Tuning a helical minibinder against a ribosomal subunit interface protein

A tyrosine flanked by an asparagine and a serine marks the site of interest on this target, the ribosomal subunit interface protein of a Pseudobdellovibrionaceae bacterium (possibly just one domain of it). Arginines and lysines surround the patch. Everything here, structures and binding outcomes alike, comes from computation rather than measurement.

Target sequence: MLTQDVRVHFLGFHPAEKTEQRLEAWARDLHEEGPSESNLKAIYTKQGREYQGELRVTSRVGQFYVVARGVNLYSVARDAMKRMRRQLEKWKTVRFHPHADIAAPNPTDDSTEQQRLASLERELAI

Starting 65-residue binder: MSIDDLLDIALDLFDEYKDYMDSSVVYELADLLGEMMEAIDEDEAAFLRYYDQFMELFNRVIRNQ

Folding the sequences together gives this model.
């Protein structure tokens, strides 16, 4: 069985197959921008008319978490990926700029969102 | 300009202006975006009709500010 390093999940709805494929492709593009040997997990939740998109990138160098909310699935996905790209760019800048602080900051700093994501992962058995 | 570019334009306009519109308009635009998303890889003519409807409603609301 092949190990997947990019996984996309949907809670409270099932998107059309083409929509699912498109979001998976976006997630793979984002994963290629992150640390080597990382895992990317995306969770899209629908409740009523609103969507939430949560992204987690896990690697040996750290964990990165973002969340976005809105009323259109693609709008939410783009916002979450834009937020993740900002975190990944900060990580690349610190790593590749030798004038940065001697003690590099931990890229994971939102314990409430980290706890929420961990709970969702437990519910999904992922 | 590709149909993927048109979807990106519509999403960019929606995201920039949604906080300045009535919620009923925001939901209607979001529904049109959803129809565009479903059509984009299946029916280009339908996509373009939904895109035109989106732009027509968006411009009517923004220009009447």

The binder's first helix lies against target Tyr74, Ser75 and Arg78. Its second helix and the following loop reach target Val71, Asn72, Tyr74, Arg49, Arg22 and Lys18. Each mutant is compared with the working design, meaning the best one so far.

Glutamate in place of binder Leu7 is predicted to make the binder less potent. This first-helix leucine rests against target Tyr74, and the mutant has no reliable pose. A carboxylate is probably a poor replacement for hydrocarbon beside that ring.

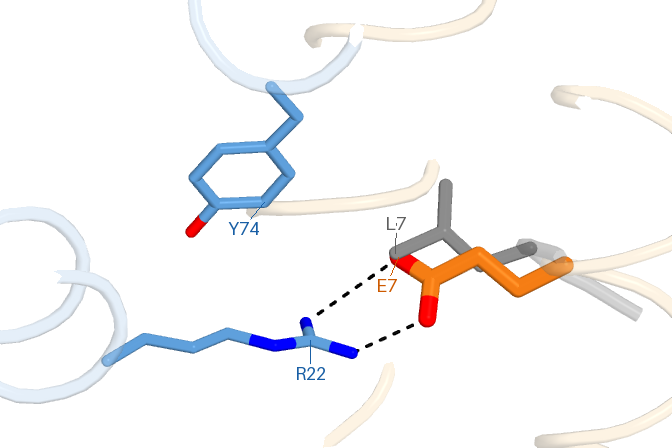
Glutamate in place of Leu7 near target Arg22 and Tyr74, with the old side chain gray, the new one orange and target residues blue. Here and below, any dashes link polar atoms that lie close in one sampled model; the text goes by what most predictions agree on, which may be fewer bonds.

With arginine in place of binder Asp15, the model expects a loss in affinity. The first-helix aspartate hydrogen bonds to target Ser75, while the arginine version cannot be placed with confidence. Positive charge so near target Arg78 is a plausible cause.

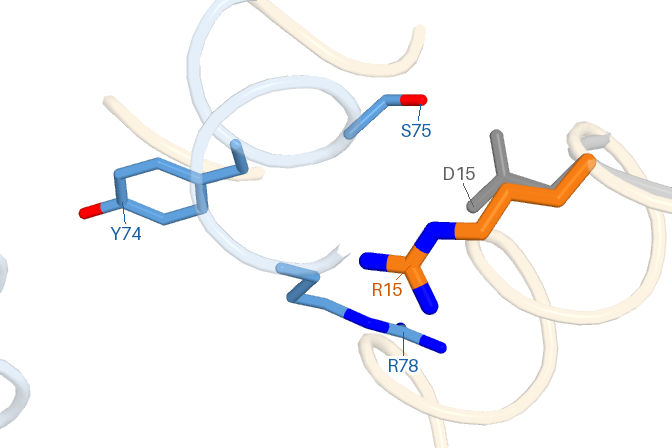
Arginine in place of Asp15, overlaid on the earlier pose, with target Tyr74, Ser75 and Arg78.

For methionine in place of binder Ile9, the prediction is essentially unchanged affinity. Neither side chain keeps up a contact with the target from this spot on the first helix, and isoleucine stays.

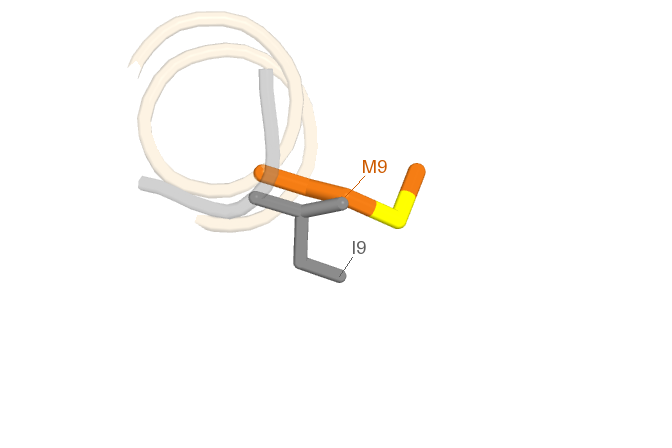
Methionine in place of Ile9, with no target residue close enough to draw.

The mutant with alanine in place of binder Asp5 and aspartate in place of Gly34 is predicted to bind better. Position 5, on the first helix, has no lasting target contact either way. On the second helix, Gly34 only grazes target Asn72, whereas aspartate hydrogen bonds to it. That bond is the likelier explanation, though the substitutions are not tested separately. Both enter the working design.

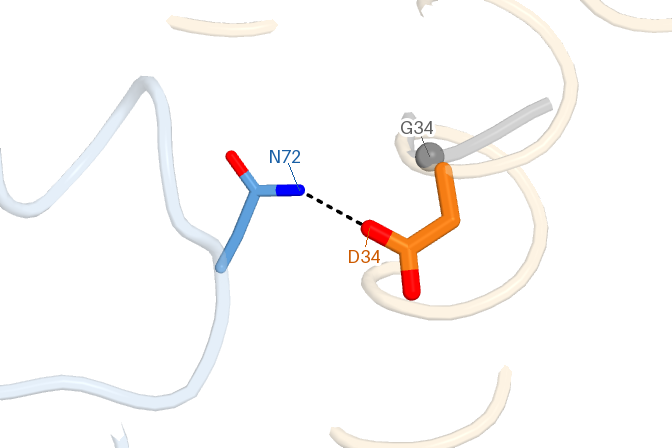
Aspartate in place of Gly34, with target Asn72.

The expected effect of proline in place of binder Lys18 is strongly detrimental. In the working design this lysine hydrogen bonds to target Ser75, and the mutant has no dependable pose. Proline cannot make that side-chain bond and probably distorts the first helix too.

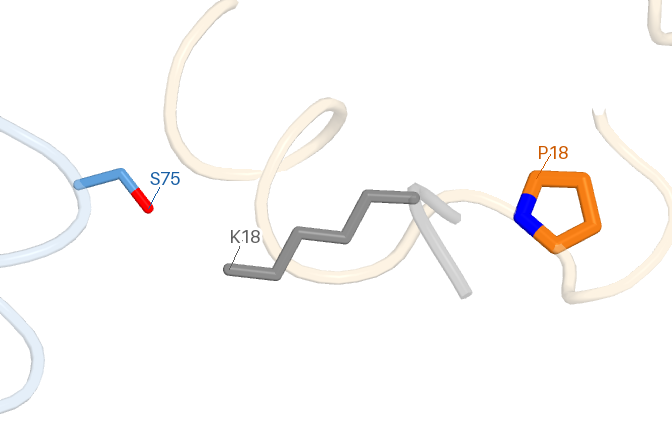
Proline in place of binder Lys18, overlaid on the earlier pose, with target Ser75.

Glutamine in place of binder Leu11, together with methionine in place of Phe14, renders the binder far less potent in the prediction. Leu11 lies against target Tyr74 and Arg78, and Phe14 against Ser75. No convincing complex emerges for the mutant. Losing nonpolar surface from the first helix may be responsible, but the blame cannot be divided.

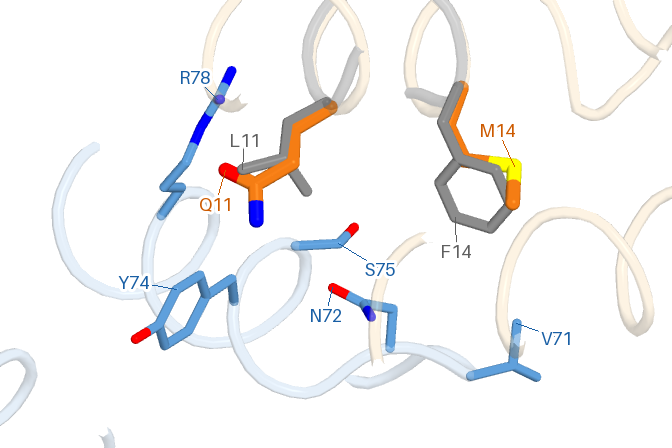
Glutamine and methionine in place of Leu11 and Phe14, overlaid on the earlier pose, with target Val71, Asn72, Tyr74, Ser75 and Arg78.

After serine goes in place of binder Ala30, the computed affinity rises. The alanine, on the second helix, sits against target Val71. Serine instead hydrogen bonds with target Asn72, including through backbone, so a small hydroxyl seems well suited here. The pose shifts as well: binder Asp12 gains a salt bridge to target Lys82 and Phe14 reaches Asn72, while Asp4 leaves target Arg22 and both Leu7 and Leu11 leave Tyr74. Ser30 is carried forward.

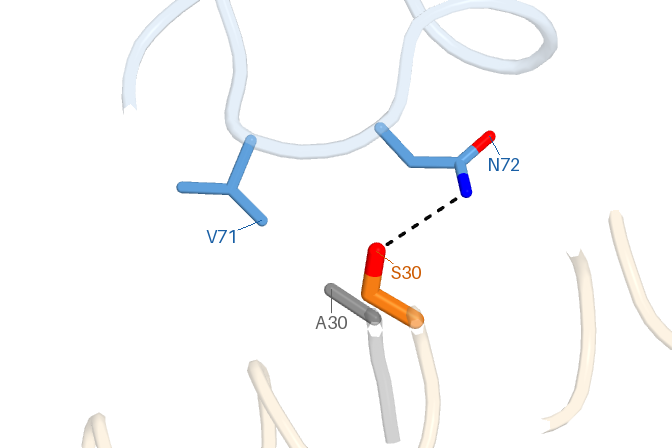
Serine in place of Ala30, with target Val71 and Asn72.

For tryptophan in place of binder Phe14 plus isoleucine in place of Ser30, the predicted outcome is a large loss of affinity. Phe14 contacts target Asn72 and Ser75, and Ser30 bonds to Asn72, but the mutant finds no trustworthy pose. Both replacements are bulkier and isoleucine has no hydroxyl, so either could be the cause.

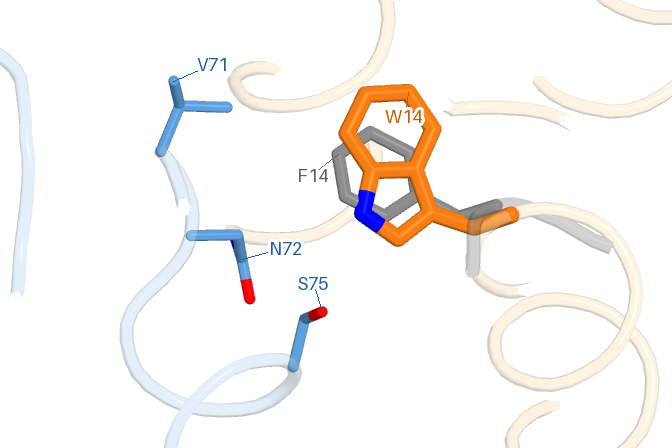
Tryptophan in place of Phe14, overlaid on the earlier pose, with target Val71, Asn72 and Ser75.

The mutant with aspartate in place of binder Glu42 is expected to bind about as well. Either acid forms a salt bridge from this loop to target Lys18, suggesting that charge matters more than length. Binder Ile9, Asp12 and Glu16 also pick up target Leu120, Arg116 and Leu117, respectively, with no apparent benefit. Glu42 stays.

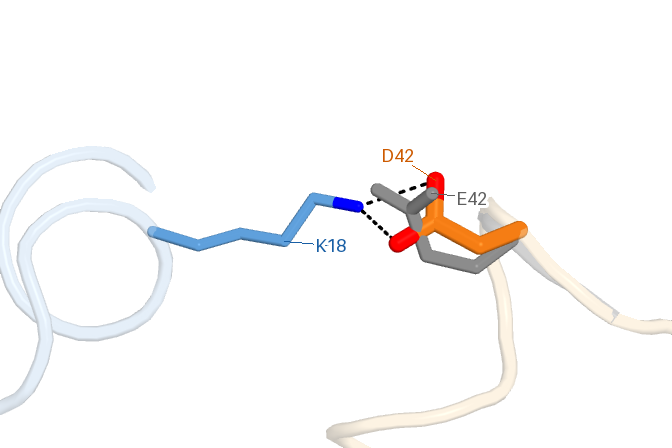
Aspartate in place of Glu42, with the old binder overlaid on the new pose, beside target Lys18.

The modelled effect of glutamate in place of binder Asp34 is detrimental. The hydrogen bond to target Asn72 gives way to glancing contacts with Tyr51, Asn72 and Tyr74. The pose shifts, restoring binder Asp4 to target Arg22, Leu11 to Tyr74 and binder Lys18 to Ser75, while Leu11 leaves Ser75. Since the charge is unchanged, the extra methylene probably spoils the bonding geometry.

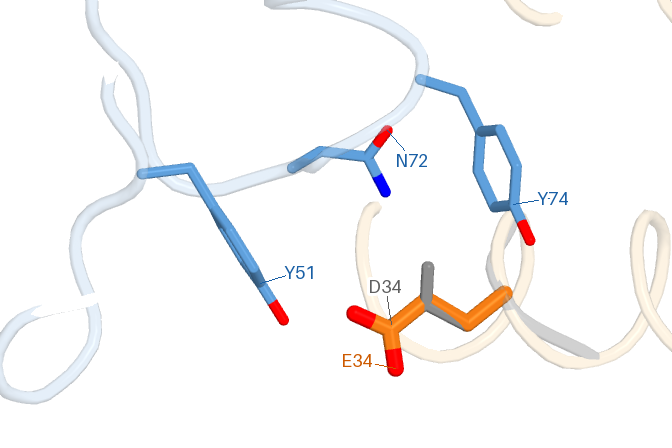
Glutamate in place of Asp34, with the old binder overlaid on the new pose, beside target Tyr51, Asn72 and Tyr74.

Tryptophan in place of binder Asp12 is predicted to reduce potency. From the first helix, the aspartate pairs with target Arg78 and Lys82, whereas tryptophan merely brushes Lys82. Binder Asp15 loses its own salt bridge to Arg78. Phe14 gains contact with target Val71, which apparently cannot make up for the missing charge pairs.

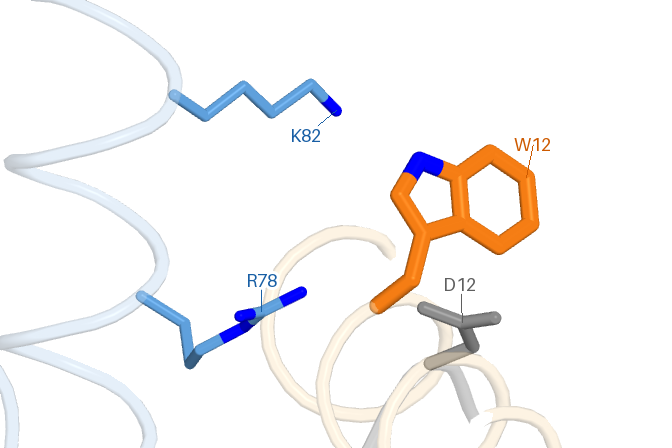
Tryptophan in place of Asp12, with target Arg78 and Lys82.

With arginine in place of binder Met37, the computed affinity is on a par with the working design. This second-helix methionine nestles against target Trp26 and Tyr74 and has a backbone hydrogen bond with Arg22. Arginine holds no consistent contact, and the binder docks differently. The contacts do not explain the tie, and methionine stays.

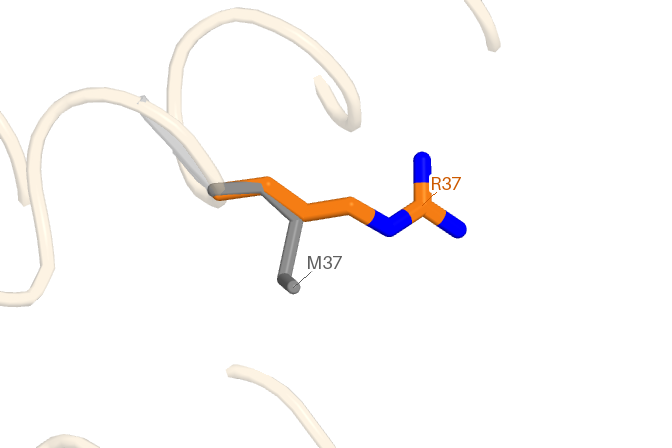
Arginine in place of Met37, with the old binder overlaid on the new pose and no target residue close enough to draw.

For threonine in place of binder Phe14, the prediction is a loss of affinity. The ring covers target Asn72 and Ser75, and threonine, presumably too short, keeps neither contact. Binder Asp15 also loses its bridge to target Arg78, although Leu11 gains Tyr74 and Val26 gains Val71.

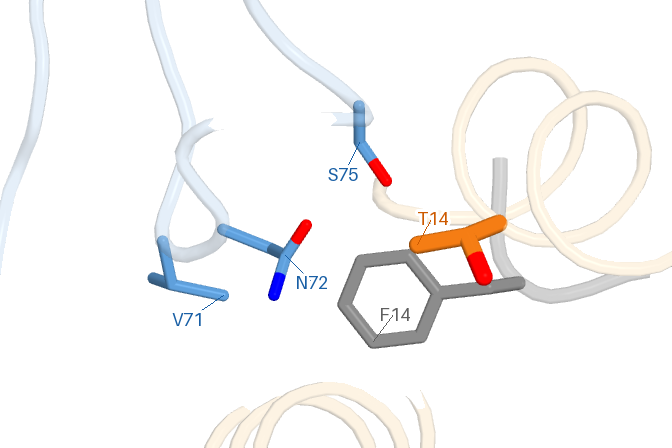
Threonine in place of Phe14, with target Val71, Asn72 and Ser75.

The mutant with tyrosine in place of binder Asp34 and glutamate in place of Asp41 is predicted to bind far worse. Tyrosine spreads across target Tyr51, Asn72, Leu73 and Tyr74 and hydrogen bonds to the Leu73 backbone. However, the hydrogen bond to Asn72 disappears, as does binder Leu33's contact with it. Loop position 41 keeps its salt bridge to target Arg22, so suspicion falls on the tyrosine, without proof.

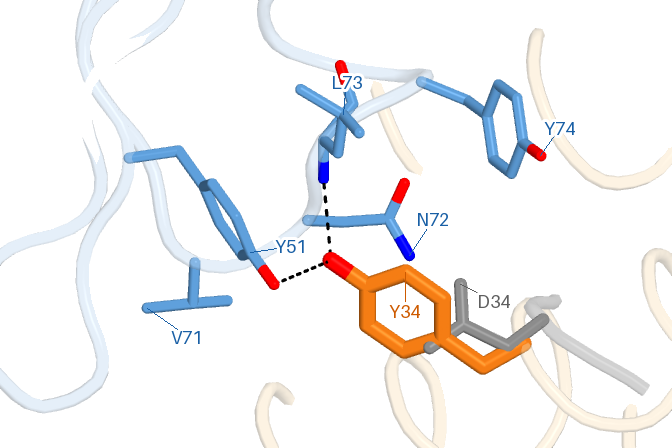
Tyrosine in place of Asp34, with target Tyr51, Val71, Asn72, Leu73 and Tyr74.

The expected effect of glutamate in place of binder Met37 is unfavorable. Glutamate still touches target Tyr74, hydrogen bonds to it and to Thr19, and forms a salt bridge with Arg22, but gives up Trp26. Binder Leu11 gains Tyr74 while Leu33 loses Asn72. The cost of stripping water from a carboxylate beside aromatic rings may outweigh the new bonds.

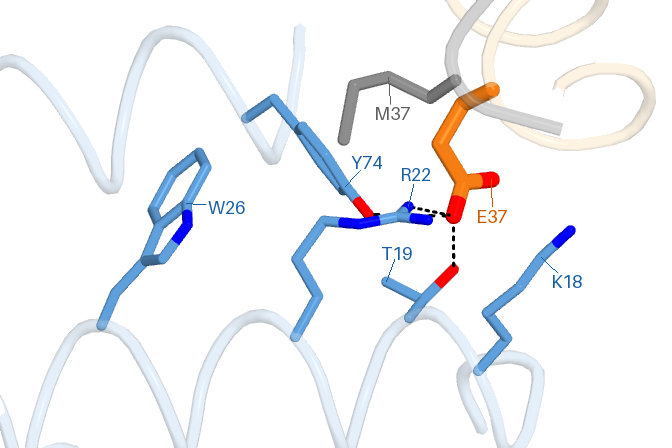
Glutamate in place of Met37, with target Lys18, Thr19, Arg22, Trp26 and Tyr74.

Phenylalanine in place of binder Leu11 renders the binder far more potent, according to the prediction. Leucine contacts target Ser75 and Arg78, and the larger ring keeps both while also reaching Tyr74. Binder Asp15 loses its bridge to Arg78 and Leu33 its contact with Asn72. Several weaker mutants also reach Tyr74 with leucine, so the benefit probably lies in how well an aromatic ring fills this space. Phe11 joins the working design.

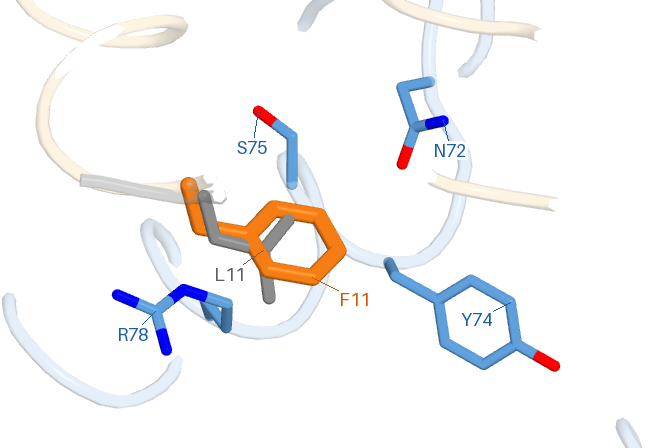
Phenylalanine in place of Leu11, with target Asn72, Tyr74, Ser75 and Arg78.

After glutamate goes in place of binder Ser30, the model expects a steep drop in affinity. Serine's hydrogen bonds to target Asn72 are replaced by no credible pose at all. A long, charged side chain probably cannot fit where alanine and serine do.

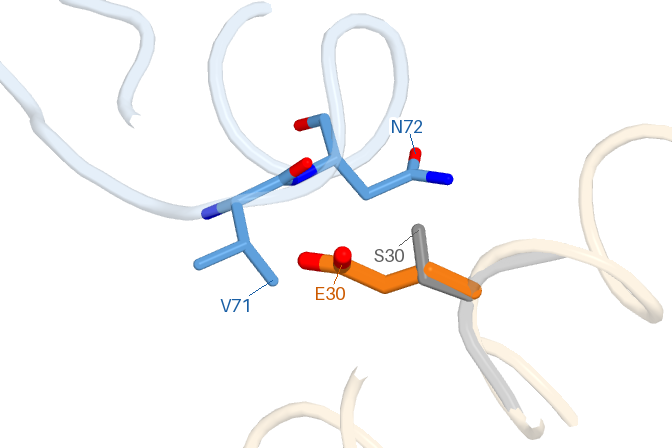
Glutamate in place of Ser30, overlaid on the earlier pose, with target Val71 and Asn72.

The best design overall carries Ala5, Phe11, Ser30 and Asp34. It is predicted to bind far better than the starting design, with a confidently modelled interface.

Final sequence: MSIDALLDIAFDLFDEYKDYMDSSVVYELSDLLDEMMEAIDEDEAAFLRYYDQFMELFNRVIRNQ

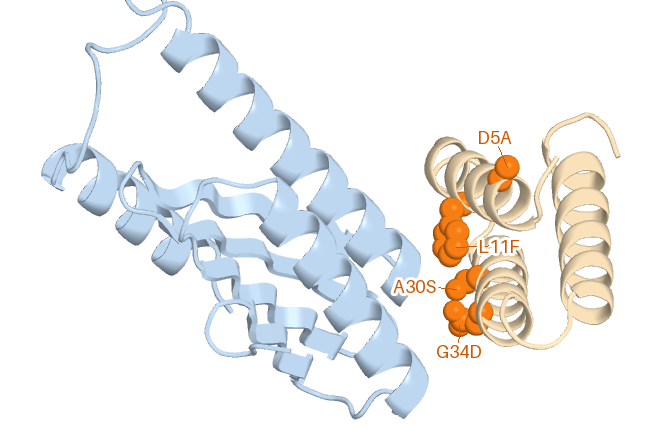
The final complex, with the target pale blue, the binder pale orange and side chains that differ from the start as orange spheres.

The predictions favor aromatic rings on the binder's first helix: Phe11 against target Tyr74, Ser75 and Arg78, and Phe14 over Asn72 and Ser75. On the second helix they favor short polar partners for target Asn72, namely Ser30 and Asp34. Binder Tyr27, never varied, lies against target Arg49 and Val71. Met37 covers Trp26 and Tyr74, though arginine does as well in another pose.

Around this core, the favored design meets the target's positive charges with acids. Binder Asp8 and Asp12 pair with target Arg78, Asp12 also with Lys82, Asp41 with Arg22, and either acid at position 42 with Lys18, while Asp15 hydrogen bonds to Ser75.

The predictions argue against longer or bulkier side chains at binder positions 30 and 34, threonine at 14, trading away the acids at 12 and 15, and proline at 18. Nor is acid welcome everywhere on this basic surface: glutamate at 7 or 37, in place of a nonpolar contact with target Tyr74, is predicted to weaken binding.